Side-chain substitutions in a nanobody directed against Alba

The starting design was a 121-residue nanobody (VHH), modelled against a largely helical face of the DNA/RNA-binding protein Alba. It met this target with all three complementarity-determining regions (CDRs) and part of its framework. The structures and binding effects described here, however plausible, were computed rather than measured.

Target sequence: MAEKINETGKKKDDNVIFVGKKGVMAYVLATVTQFNESDEVVIKARGRSINRAVDVAEIVRNRFVVGAVPSVEIGTEEIKGDDGTVNVSTIEITLTKI

Starting design: EVQLVESGGGLVQPGRSLTLSCAASGFTVSSAFMTWYRQAPGKQRELVAFIYEGSIRYADSVKGRFTISRDNAKNSIYLQMNSLRPEDTALYYCAAYVDSPDPDVFLYEYWGQGTQVTVSS

A model of the two together, with the target as the first chain:
Amino acid sequence: MAEKINETGKKKDDNVIFVGKKGVMAYVLATVTQFNESDEVVIKARGRSINRAVDVAEIVRNRFVVGAVPSVEIGTEEIKGDDGTVNVSTIEITLTKI
Amino acid sequence: EVQLVESGGGLVQPGRSLTLSCAASGFTVSSAFMTWYRQAPGKQRELVAFIYEGSIRYADSVKGRFTISRDNAKNSIYLQMNSLRPEDTALYYCAAYVDSPDPDVFLYEYWGQGTQVTVSS
């Protein structure tokens, strides 16, 4: 086995940090901790949390995992509710150790 | 208003020990992400260690030799540096990252002025 086995279940987004309403440094800690196990970490956020996700990524790559290379993807998520559809902006920031 | 004051640096021989202190005012170290950085001449500033809540981390270059600790009663952090080497020579900085409740300000970042550590025979 060269990689993790997932025949019974799946290795899902083990390297994904979803940024919500906690303080920035909680997500920074989570990201730095994940880099102990991965060379790549994906920071995801939507809506008002997007700014925080950028702050997390910048702090991590400039202070903690120096030299990590960012790759950014933006998008839109549709959320359907009782009164119609709401569009929410999304971001995925992938930090890769070199 | 906010201050970080490092102390304890000096000139020491290789293999000796030093303890650096960082006294904080204007915020509580127990709730902050507290770090030690160092910068040698001509090099980039590098992370040495951090302590945040129950988590402690070290740079690989200092693991097993350096110990970060926190004294909440004195609102201070420390860096115990054992088995010092010439390559540990640097200006050592205390830094703090403090979460902000203000939605327009995610994080306060504070730095001390640094304390010099010189390891030479």
């Amino acid at each position: 086995m060269a990689e993790k086995i997932n025949e019974t279940g799946k290795k899902k987004d083990d390297n994904v940090i979803f940024v919500g309403k906690k303080g920035v440094m909680a997500y920074v800690l989570a990201t730095v901790t994940q880099f102990n196990e991965s060379d790549e970490v994906v920071i995801k956020a939507r809506g008002r949390s997007i700014n925080r996700a950028v702050d997390v990524a910048e702090i991590v790559r400039n202070r903690f995992v120096v030299g990590a290379v960012p790759s950014v993807e933006i998008g839109t998520e549709e959320i359907k509710g009782d009164d119609g559809t709401v569009n929410v902006s999304t971001i995925e920031i992938t930090l890769t150790k070199i | 208003e906010v201050q970080l004051v490092e102390s304890g640096g000096g000139l020491v021989q290789p293999g000796r020990s030093l303890t650096l202190s960082c006294a904080a005012s204007g915020f509580t170290v127990s709730s902050a992400f507290m770090t030690w950085y160092r910068q040698a001449p001509g090099k980039q500033r590098e992370l040495v260690a951090f302590i945040y809540e129950g988590s402690i981390r070290y740079a690989d270059s200092v693991k097993g030799r350096f110990t970060i600790s926190r004294d909440n009663a004195k609102n201070s952090i420390y860096l115990q540096m054992n088995s010092l080497r010439p390559e540990d020579t640097a200006l050592y900085y205390c830094a703090a990252y403090v979460d902000s409740p203000d939605p327009d300000v995610f994080l306060y970042e504070y730095w001390g002025q640094g304390t010099q550590v010189t390891v030479s025979s």

Residues are numbered sequentially along each chain, without an antibody numbering scheme. The binder's Phe33, Phe50, Tyr52 and Tyr97 gathered over a hydrophobic patch formed by Alba's Met25, Leu29, Val32 and Phe64. Around them, the binder's Asp99 hydrogen-bonded to the target backbone at Val24 and Met25, and its Arg57 to Alba's Thr33. Alba's Arg63 formed a salt bridge with the binder's Glu109 and a backbone hydrogen bond with framework Tyr37. Each variant introduced one substitution into the best design so far and was compared with it.

When leucine 107 in CDR3 was changed to serine, predicted affinity held, and the starting design was retained. Leucine had rested against Alba's Met25 and Ile59, whereas the small, polar serine only grazed Ile59. That this packing could go at no clear cost suggested that leucine had gained little from it.

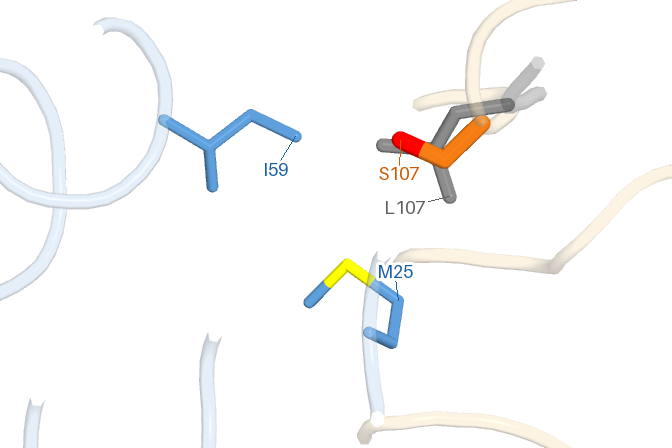
Leucine 107 to serine, with the old side chain in gray, the new one in orange and Alba's Met25 and Ile59 in blue. Dashes in these pictures mark polar contacts in a single prediction; the discussion ignores those that don't recur across predictions.

The computed affinity of the phenylalanine 106 to alanine variant, set against the starting design, came out ahead, and Ala106 was carried forward. Both side chains lay against Alba's Asp55 from CDR3, while framework Leu47 lost contact with the target's Phe64. A bulky nonpolar ring may have been a poor neighbour for a carboxylate, which a methyl group would leave more open to water.

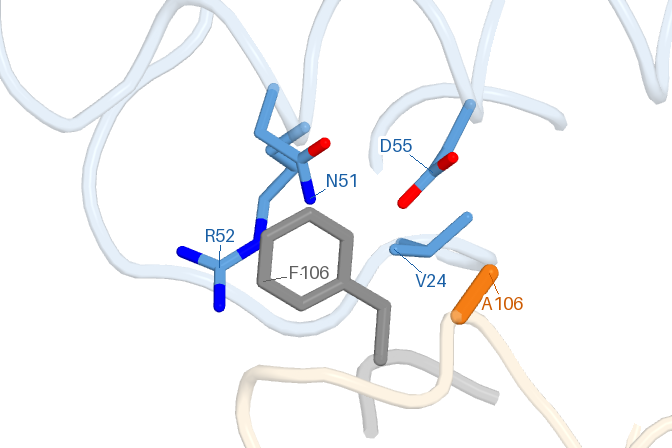
Phenylalanine 106 to alanine, with Alba's Val24, Asn51, Arg52 and Asp55.

Changing phenylalanine 33 to tyrosine in CDR1 seemed to hurt predicted binding severely. Tyrosine kept the contacts with Alba's Met25 and Leu29 but lost Phe64, which the binder's Leu47 touched again. The only addition was a hydroxyl, so a likely cause was the cost of placing a polar group within the hydrophobic patch.

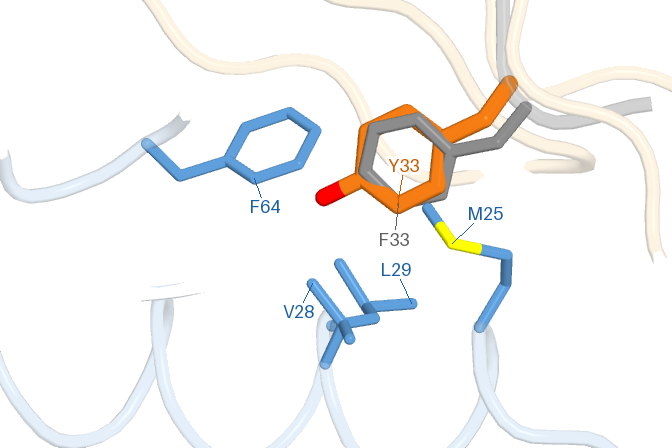
Phenylalanine 33 to tyrosine, with Alba's Met25, Val28, Leu29 and Phe64.

The binder was next modified by changing tyrosine 97 to methionine in CDR3, and its modelled affinity held steady. Methionine preserved the packing against Alba's Arg63 and Phe64 and exchanged Met25 for Ile59, although the binder's Asp99 lost its backbone hydrogen bonds and its contact with the target's Gly23. A flexible hydrophobic chain could apparently stand in for the ring, but Tyr97 was kept.

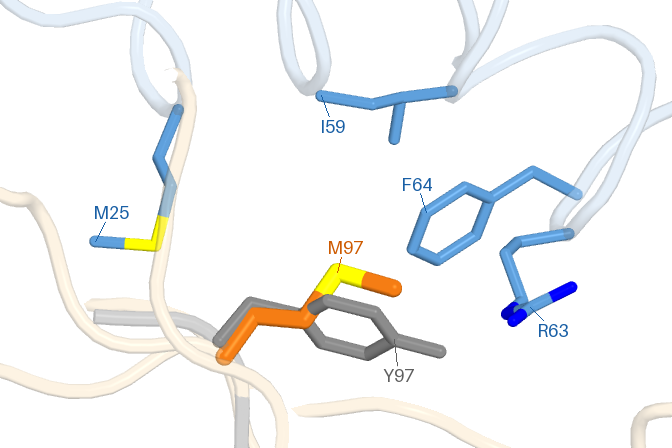
Tyrosine 97 to methionine, with Alba's Met25, Ile59, Arg63 and Phe64.

When phenylalanine 33 was changed to tryptophan, predicted affinity stayed about level, and Phe33 remained. The indole added Alba's Val28 to the existing contacts with Met25, Leu29 and Phe64, while the binder's Asp99 again lost its backbone bonds and its Gly23 contact. Gain and loss may have cancelled. Tolerance of this larger ring also argued against size as the difficulty with tyrosine.

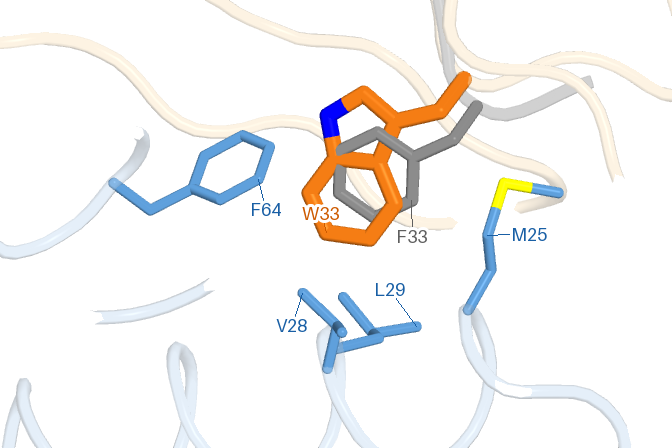
Phenylalanine 33 to tryptophan, with Alba's Met25, Val28, Leu29 and Phe64.

The glutamate 109 to tryptophan variant came out far behind the best design so far in computed affinity. The substitution removed the CDR3 carboxylate that had paired with Alba's Arg63. This variant could not be placed reliably on the target, so the lost salt bridge was a reasonable explanation, but no new contacts could be described.

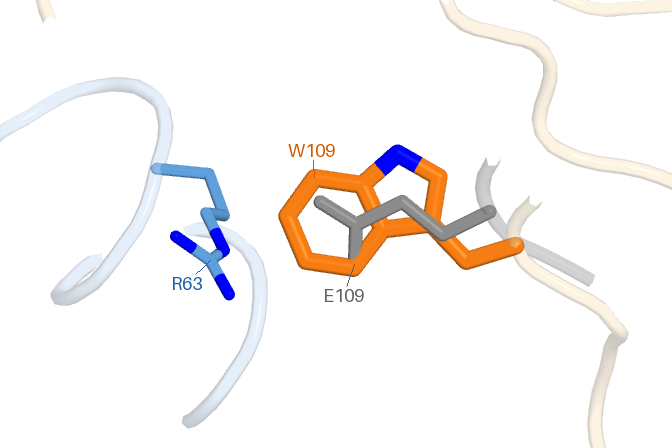
Glutamate 109 to tryptophan, with Alba's Arg63.

Changing tyrosine 52 to glutamate in CDR2 appeared to weaken modelled binding. Tyrosine had covered Alba's Met25 and Leu29, and glutamate reached only Leu29. The binder's Leu47 regained the target's Phe64, but this probably did not make up for reduced coverage and a charge beside nonpolar side chains.

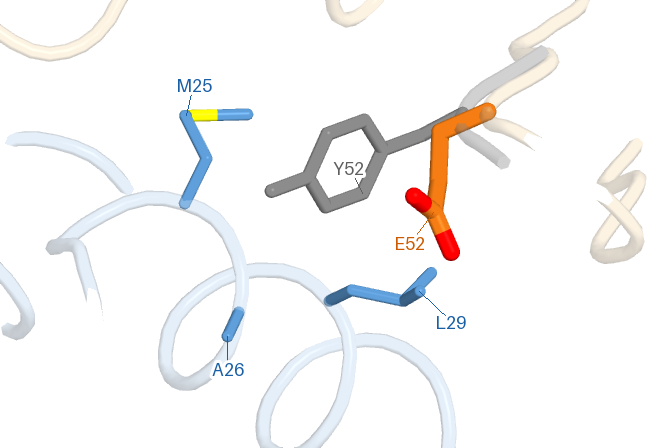
Tyrosine 52 to glutamate, with Alba's Met25, Ala26 and Leu29.

The same position was modified by changing tyrosine 52 to tryptophan, and predicted affinity fell. Tryptophan retained Alba's Met25 and Leu29 and also reached Ala26, so the contacts did not explain the decline. Tyr52 stayed in place.

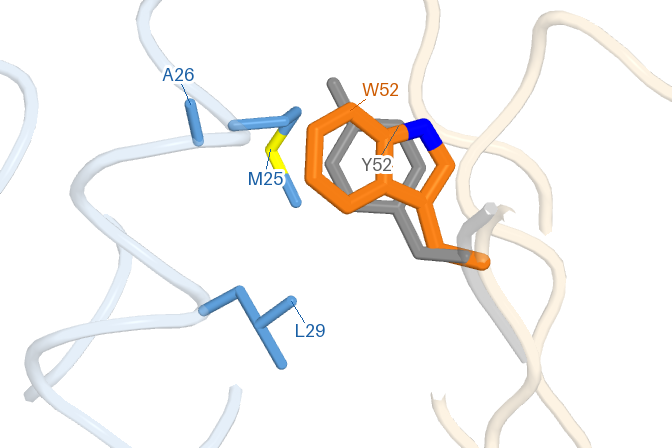
Tyrosine 52 to tryptophan, with Alba's Met25, Ala26 and Leu29.

When aspartate 99 in CDR3 was changed to glutamate, expected affinity held, and aspartate was retained. Both residues lay against Alba's Gly23 and Met25 and hydrogen-bonded to the backbone of Val24 and Met25. These residues begin a helix, where exposed amide groups suit a carboxylate, and the arrangement seemed able to absorb an extra methylene.

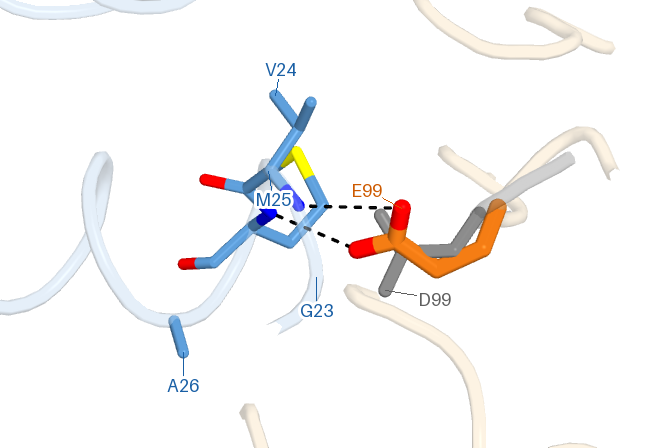
Aspartate 99 to glutamate, with Alba's Gly23, Val24, Met25 and Ala26.

The predicted affinity of the alanine 106 to tyrosine variant trailed that of the best design so far. Tyrosine kept the contact with Alba's Asp55 and added Ile59. Alanine had now outperformed two aromatic residues, which suggested that bulk beside Asp55 cost more than extra packing returned.

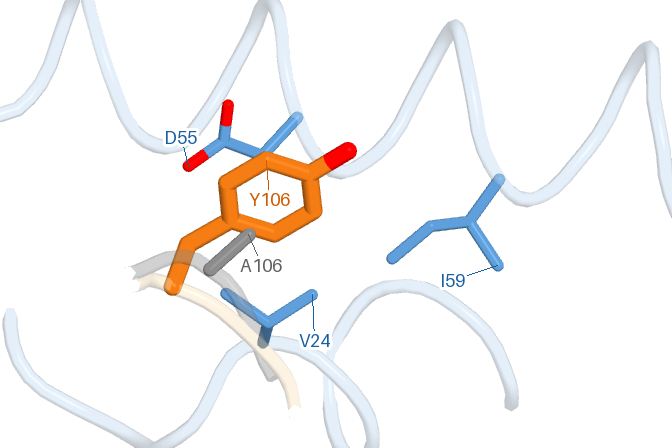
Alanine 106 to tyrosine, with Alba's Val24, Asp55 and Ile59.

Changing threonine 35 to leucine in CDR1 seemed not to matter for computed binding, and it was not adopted. Threonine only brushed Alba's Phe64 at this stage, whereas leucine packed against it, as did the binder's Leu47. Meanwhile the binder's Asp99 lost its backbone bonds and its contact with the target's Gly23, perhaps offsetting the closer hydrophobic fit.

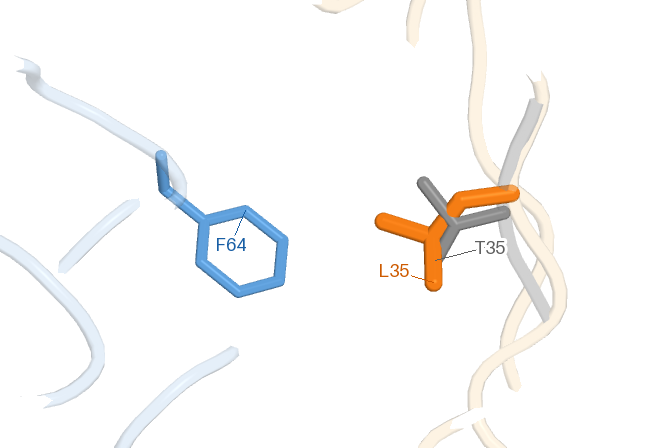
Threonine 35 to leucine, with Alba's Phe64.

The binder was then modified by changing aspartate 99 to phenylalanine, and its predicted affinity dropped. The ring could not hydrogen-bond to the backbone of Alba's Val24 and Met25 and found no lasting contact, though the binder's Leu47 returned to the target's Phe64. Other variants had lost those bonds without a net penalty, so the cost here may have come from losing them with too little in exchange.

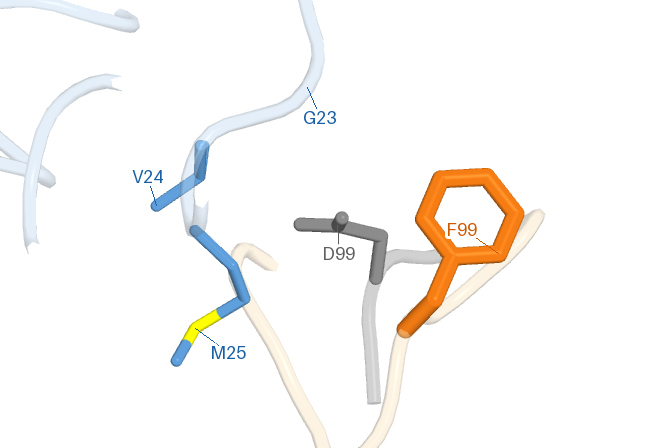
Aspartate 99 to phenylalanine, with Alba's Gly23, Val24 and Met25.

When arginine 57 in CDR2 was changed to glutamine, predicted affinity rose, and Gln57 joined Ala106 in the best design so far. Arginine, despite its hydrogen bond in the starting model, had only skimmed Alba's Thr33 and Asn36 in the Ala106 design. Glutamine hydrogen-bonded to both. Its shorter, neutral side chain, able both to donate and to accept, probably matched these polar helix residues better.

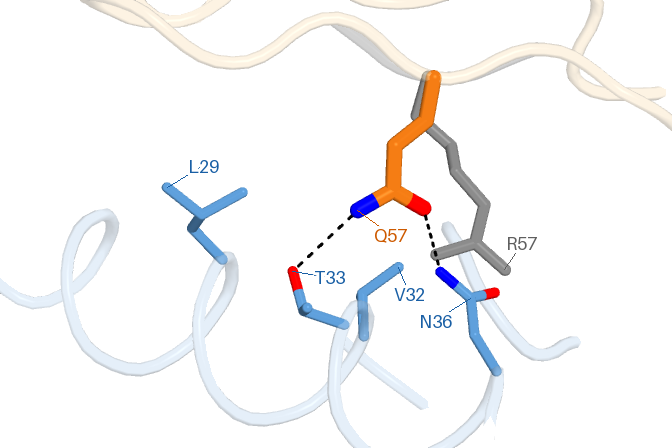
Arginine 57 to glutamine, with Alba's Leu29, Val32, Thr33 and Asn36.

The modelled affinity of the serine 55 to alanine variant came out even with the best design so far, which kept its serine. Either residue at this CDR2 position sat against Alba's Leu29, suggesting that the hydroxyl was dispensable. The binder's Gln57 lost its bond to the target's Thr33, and its Leu107 drew away from Met25, without evident cost.

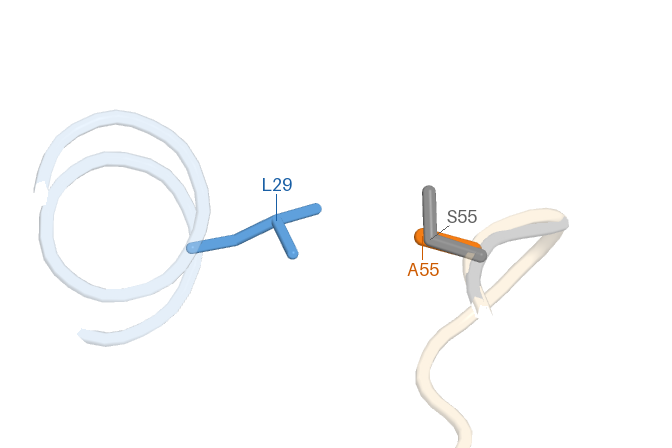
Serine 55 to alanine, with Alba's Leu29.

Changing glutamate 109 to glutamine seemed to impair predicted binding. The salt bridge with Alba's Arg63 became a hydrogen bond, and the binder's Thr35 and Leu107 lost their respective contacts with the target's Phe64 and Met25. Since glutamine has nearly the shape of glutamate, the result pointed to a contribution from the negative charge itself.

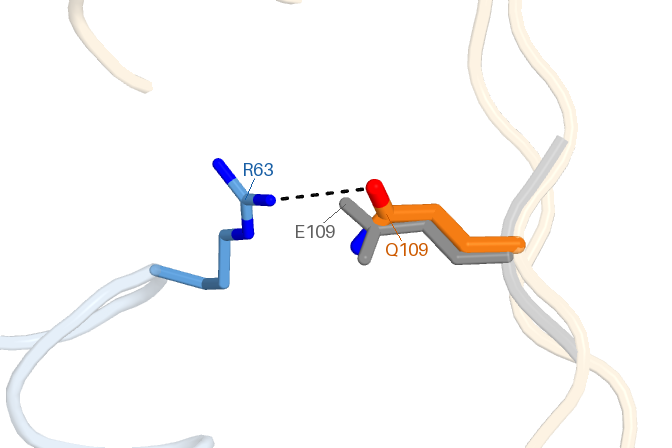
Glutamate 109 to glutamine, with Alba's Arg63.

With the binder modified from threonine 35 to tyrosine, computed affinity fell sharply. Both residues contacted Alba's Phe64. The binder's Tyr97 and Leu107 gained contacts with the target's Ile59 and Val24 respectively, while its Asp99 lost the bond to the Met25 backbone. These changes hardly explained so large a fall, although a rigid ring may have crowded a space that could still accommodate leucine.

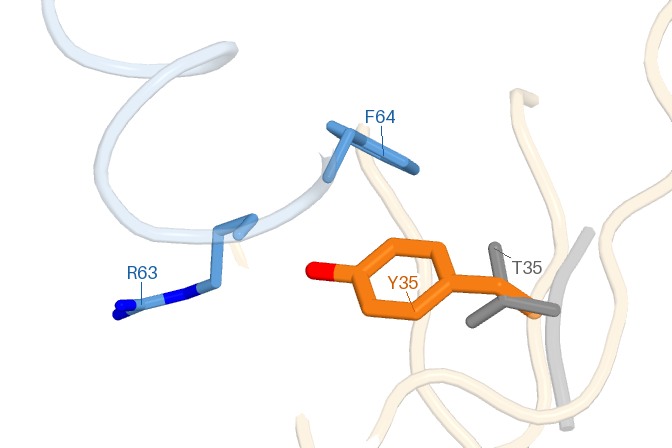
Threonine 35 to tyrosine, with Alba's Arg63 and Phe64.

When glutamine 57 was changed to valine, expected affinity declined. The hydrogen bonds to Alba's Thr33 and Asn36 disappeared, valine made no persistent contact, and the binder's Thr35 came away from the target's Phe64. Glutamine's advantage over arginine therefore seemed to involve its amide as well as any benefit of removing a long, charged chain.

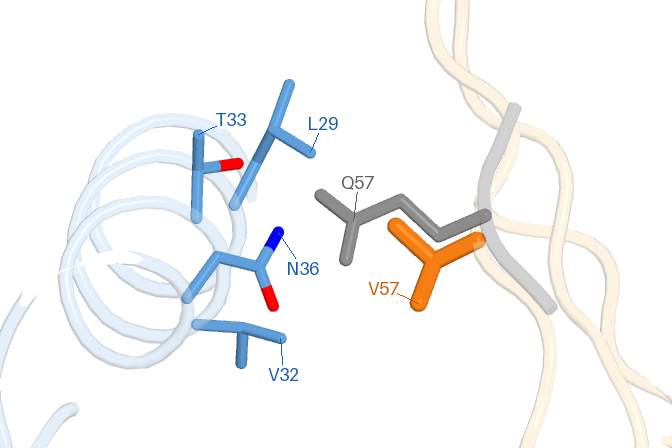
Glutamine 57 to valine, with Alba's Leu29, Val32, Thr33 and Asn36.

The glutamate 109 to tryptophan variant, made this time with Gln57 present, came out far behind in predicted affinity. The indole lay against Alba's Arg63 in place of the salt bridge. The binder's Tyr97 lost its contact with that arginine, and its Asp99 lost the backbone bonds. Bulk added to the loss of charge could explain why tryptophan cost more than glutamine had.

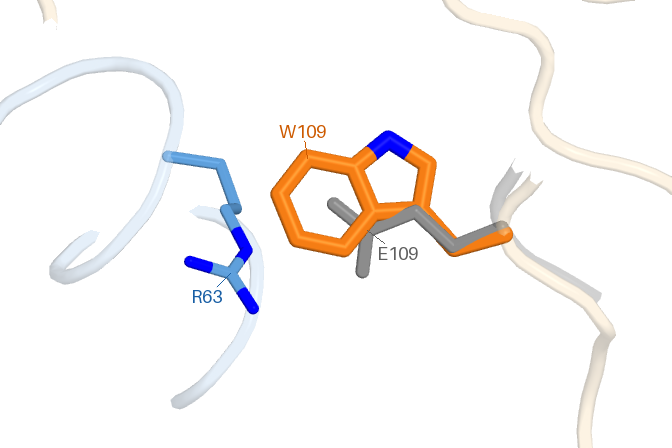
Glutamate 109 to tryptophan in the Gln57 design, with Alba's Arg63.

Changing leucine 107 to valine seemed to help predicted binding, and the substitution was kept. Valine preserved the contacts with Alba's Met25 and Ile59 and added Val24. Its compact, branched shape probably fitted this nonpolar surface better. An imperfect fit for leucine would also explain why serine had replaced it at so little cost.

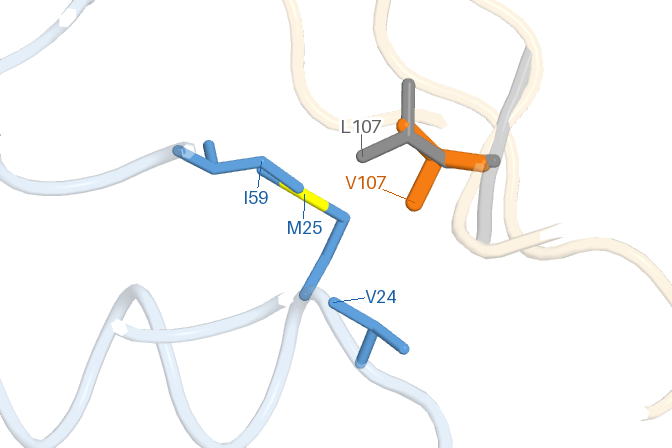
Leucine 107 to valine, with Alba's Val24, Met25 and Ile59.

The best design overall combined arginine 57 to glutamine, phenylalanine 106 to alanine and leucine 107 to valine. Its predicted binding was far better than that of the starting design, and its interface was modelled with confidence.

Final design: EVQLVESGGGLVQPGRSLTLSCAASGFTVSSAFMTWYRQAPGKQRELVAFIYEGSIQYADSVKGRFTISRDNAKNSIYLQMNSLRPEDTALYYCAAYVDSPDPDVAVYEYWGQGTQVTVSS

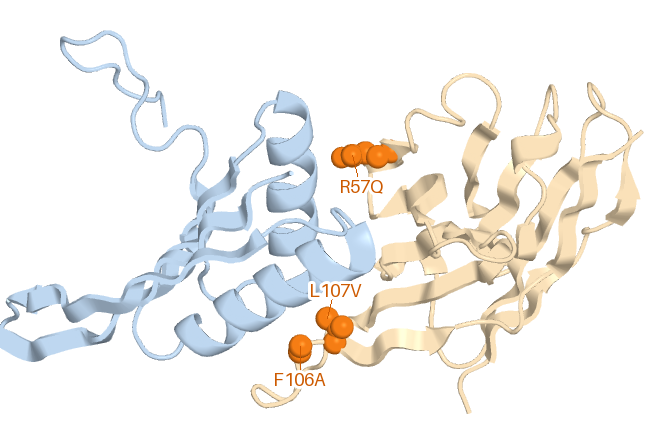
The final complex, with Alba in pale blue, the binder in pale orange and the side chains that differ from the start as orange spheres.

Taken together, the predictions favored a binder that covered Alba's Met25, Leu29, Val32 and Phe64 with aromatic side chains. Binder position 33 suited phenylalanine or tryptophan, position 52 preferred tyrosine to glutamate or tryptophan, and position 97 accepted methionine as well as tyrosine. Threonine or leucine served at 35, and serine or alanine at 55. The binder's Tyr37, Leu47 and Phe50 also lay in the interface but were not varied.

Around that core, the predictions favored a negative charge at binder position 109 for Alba's Arg63, a carboxylate at 99 for the backbone of its Val24 and Met25, and glutamine at 57 for its Thr33 and Asn36. Compact residues did best at 106 and 107, with alanine beside the target's Asp55 and valine against its Val24, Met25 and Ile59. The largest predicted penalties came from tyrosine at 33 or 35 and tryptophan at 109, and lesser ones from aromatic residues at 99 or 106, valine at 57 and glutamine at 109. A side chain matched to its neighbours in size and polarity generally fared better than one that merely touched more of the target.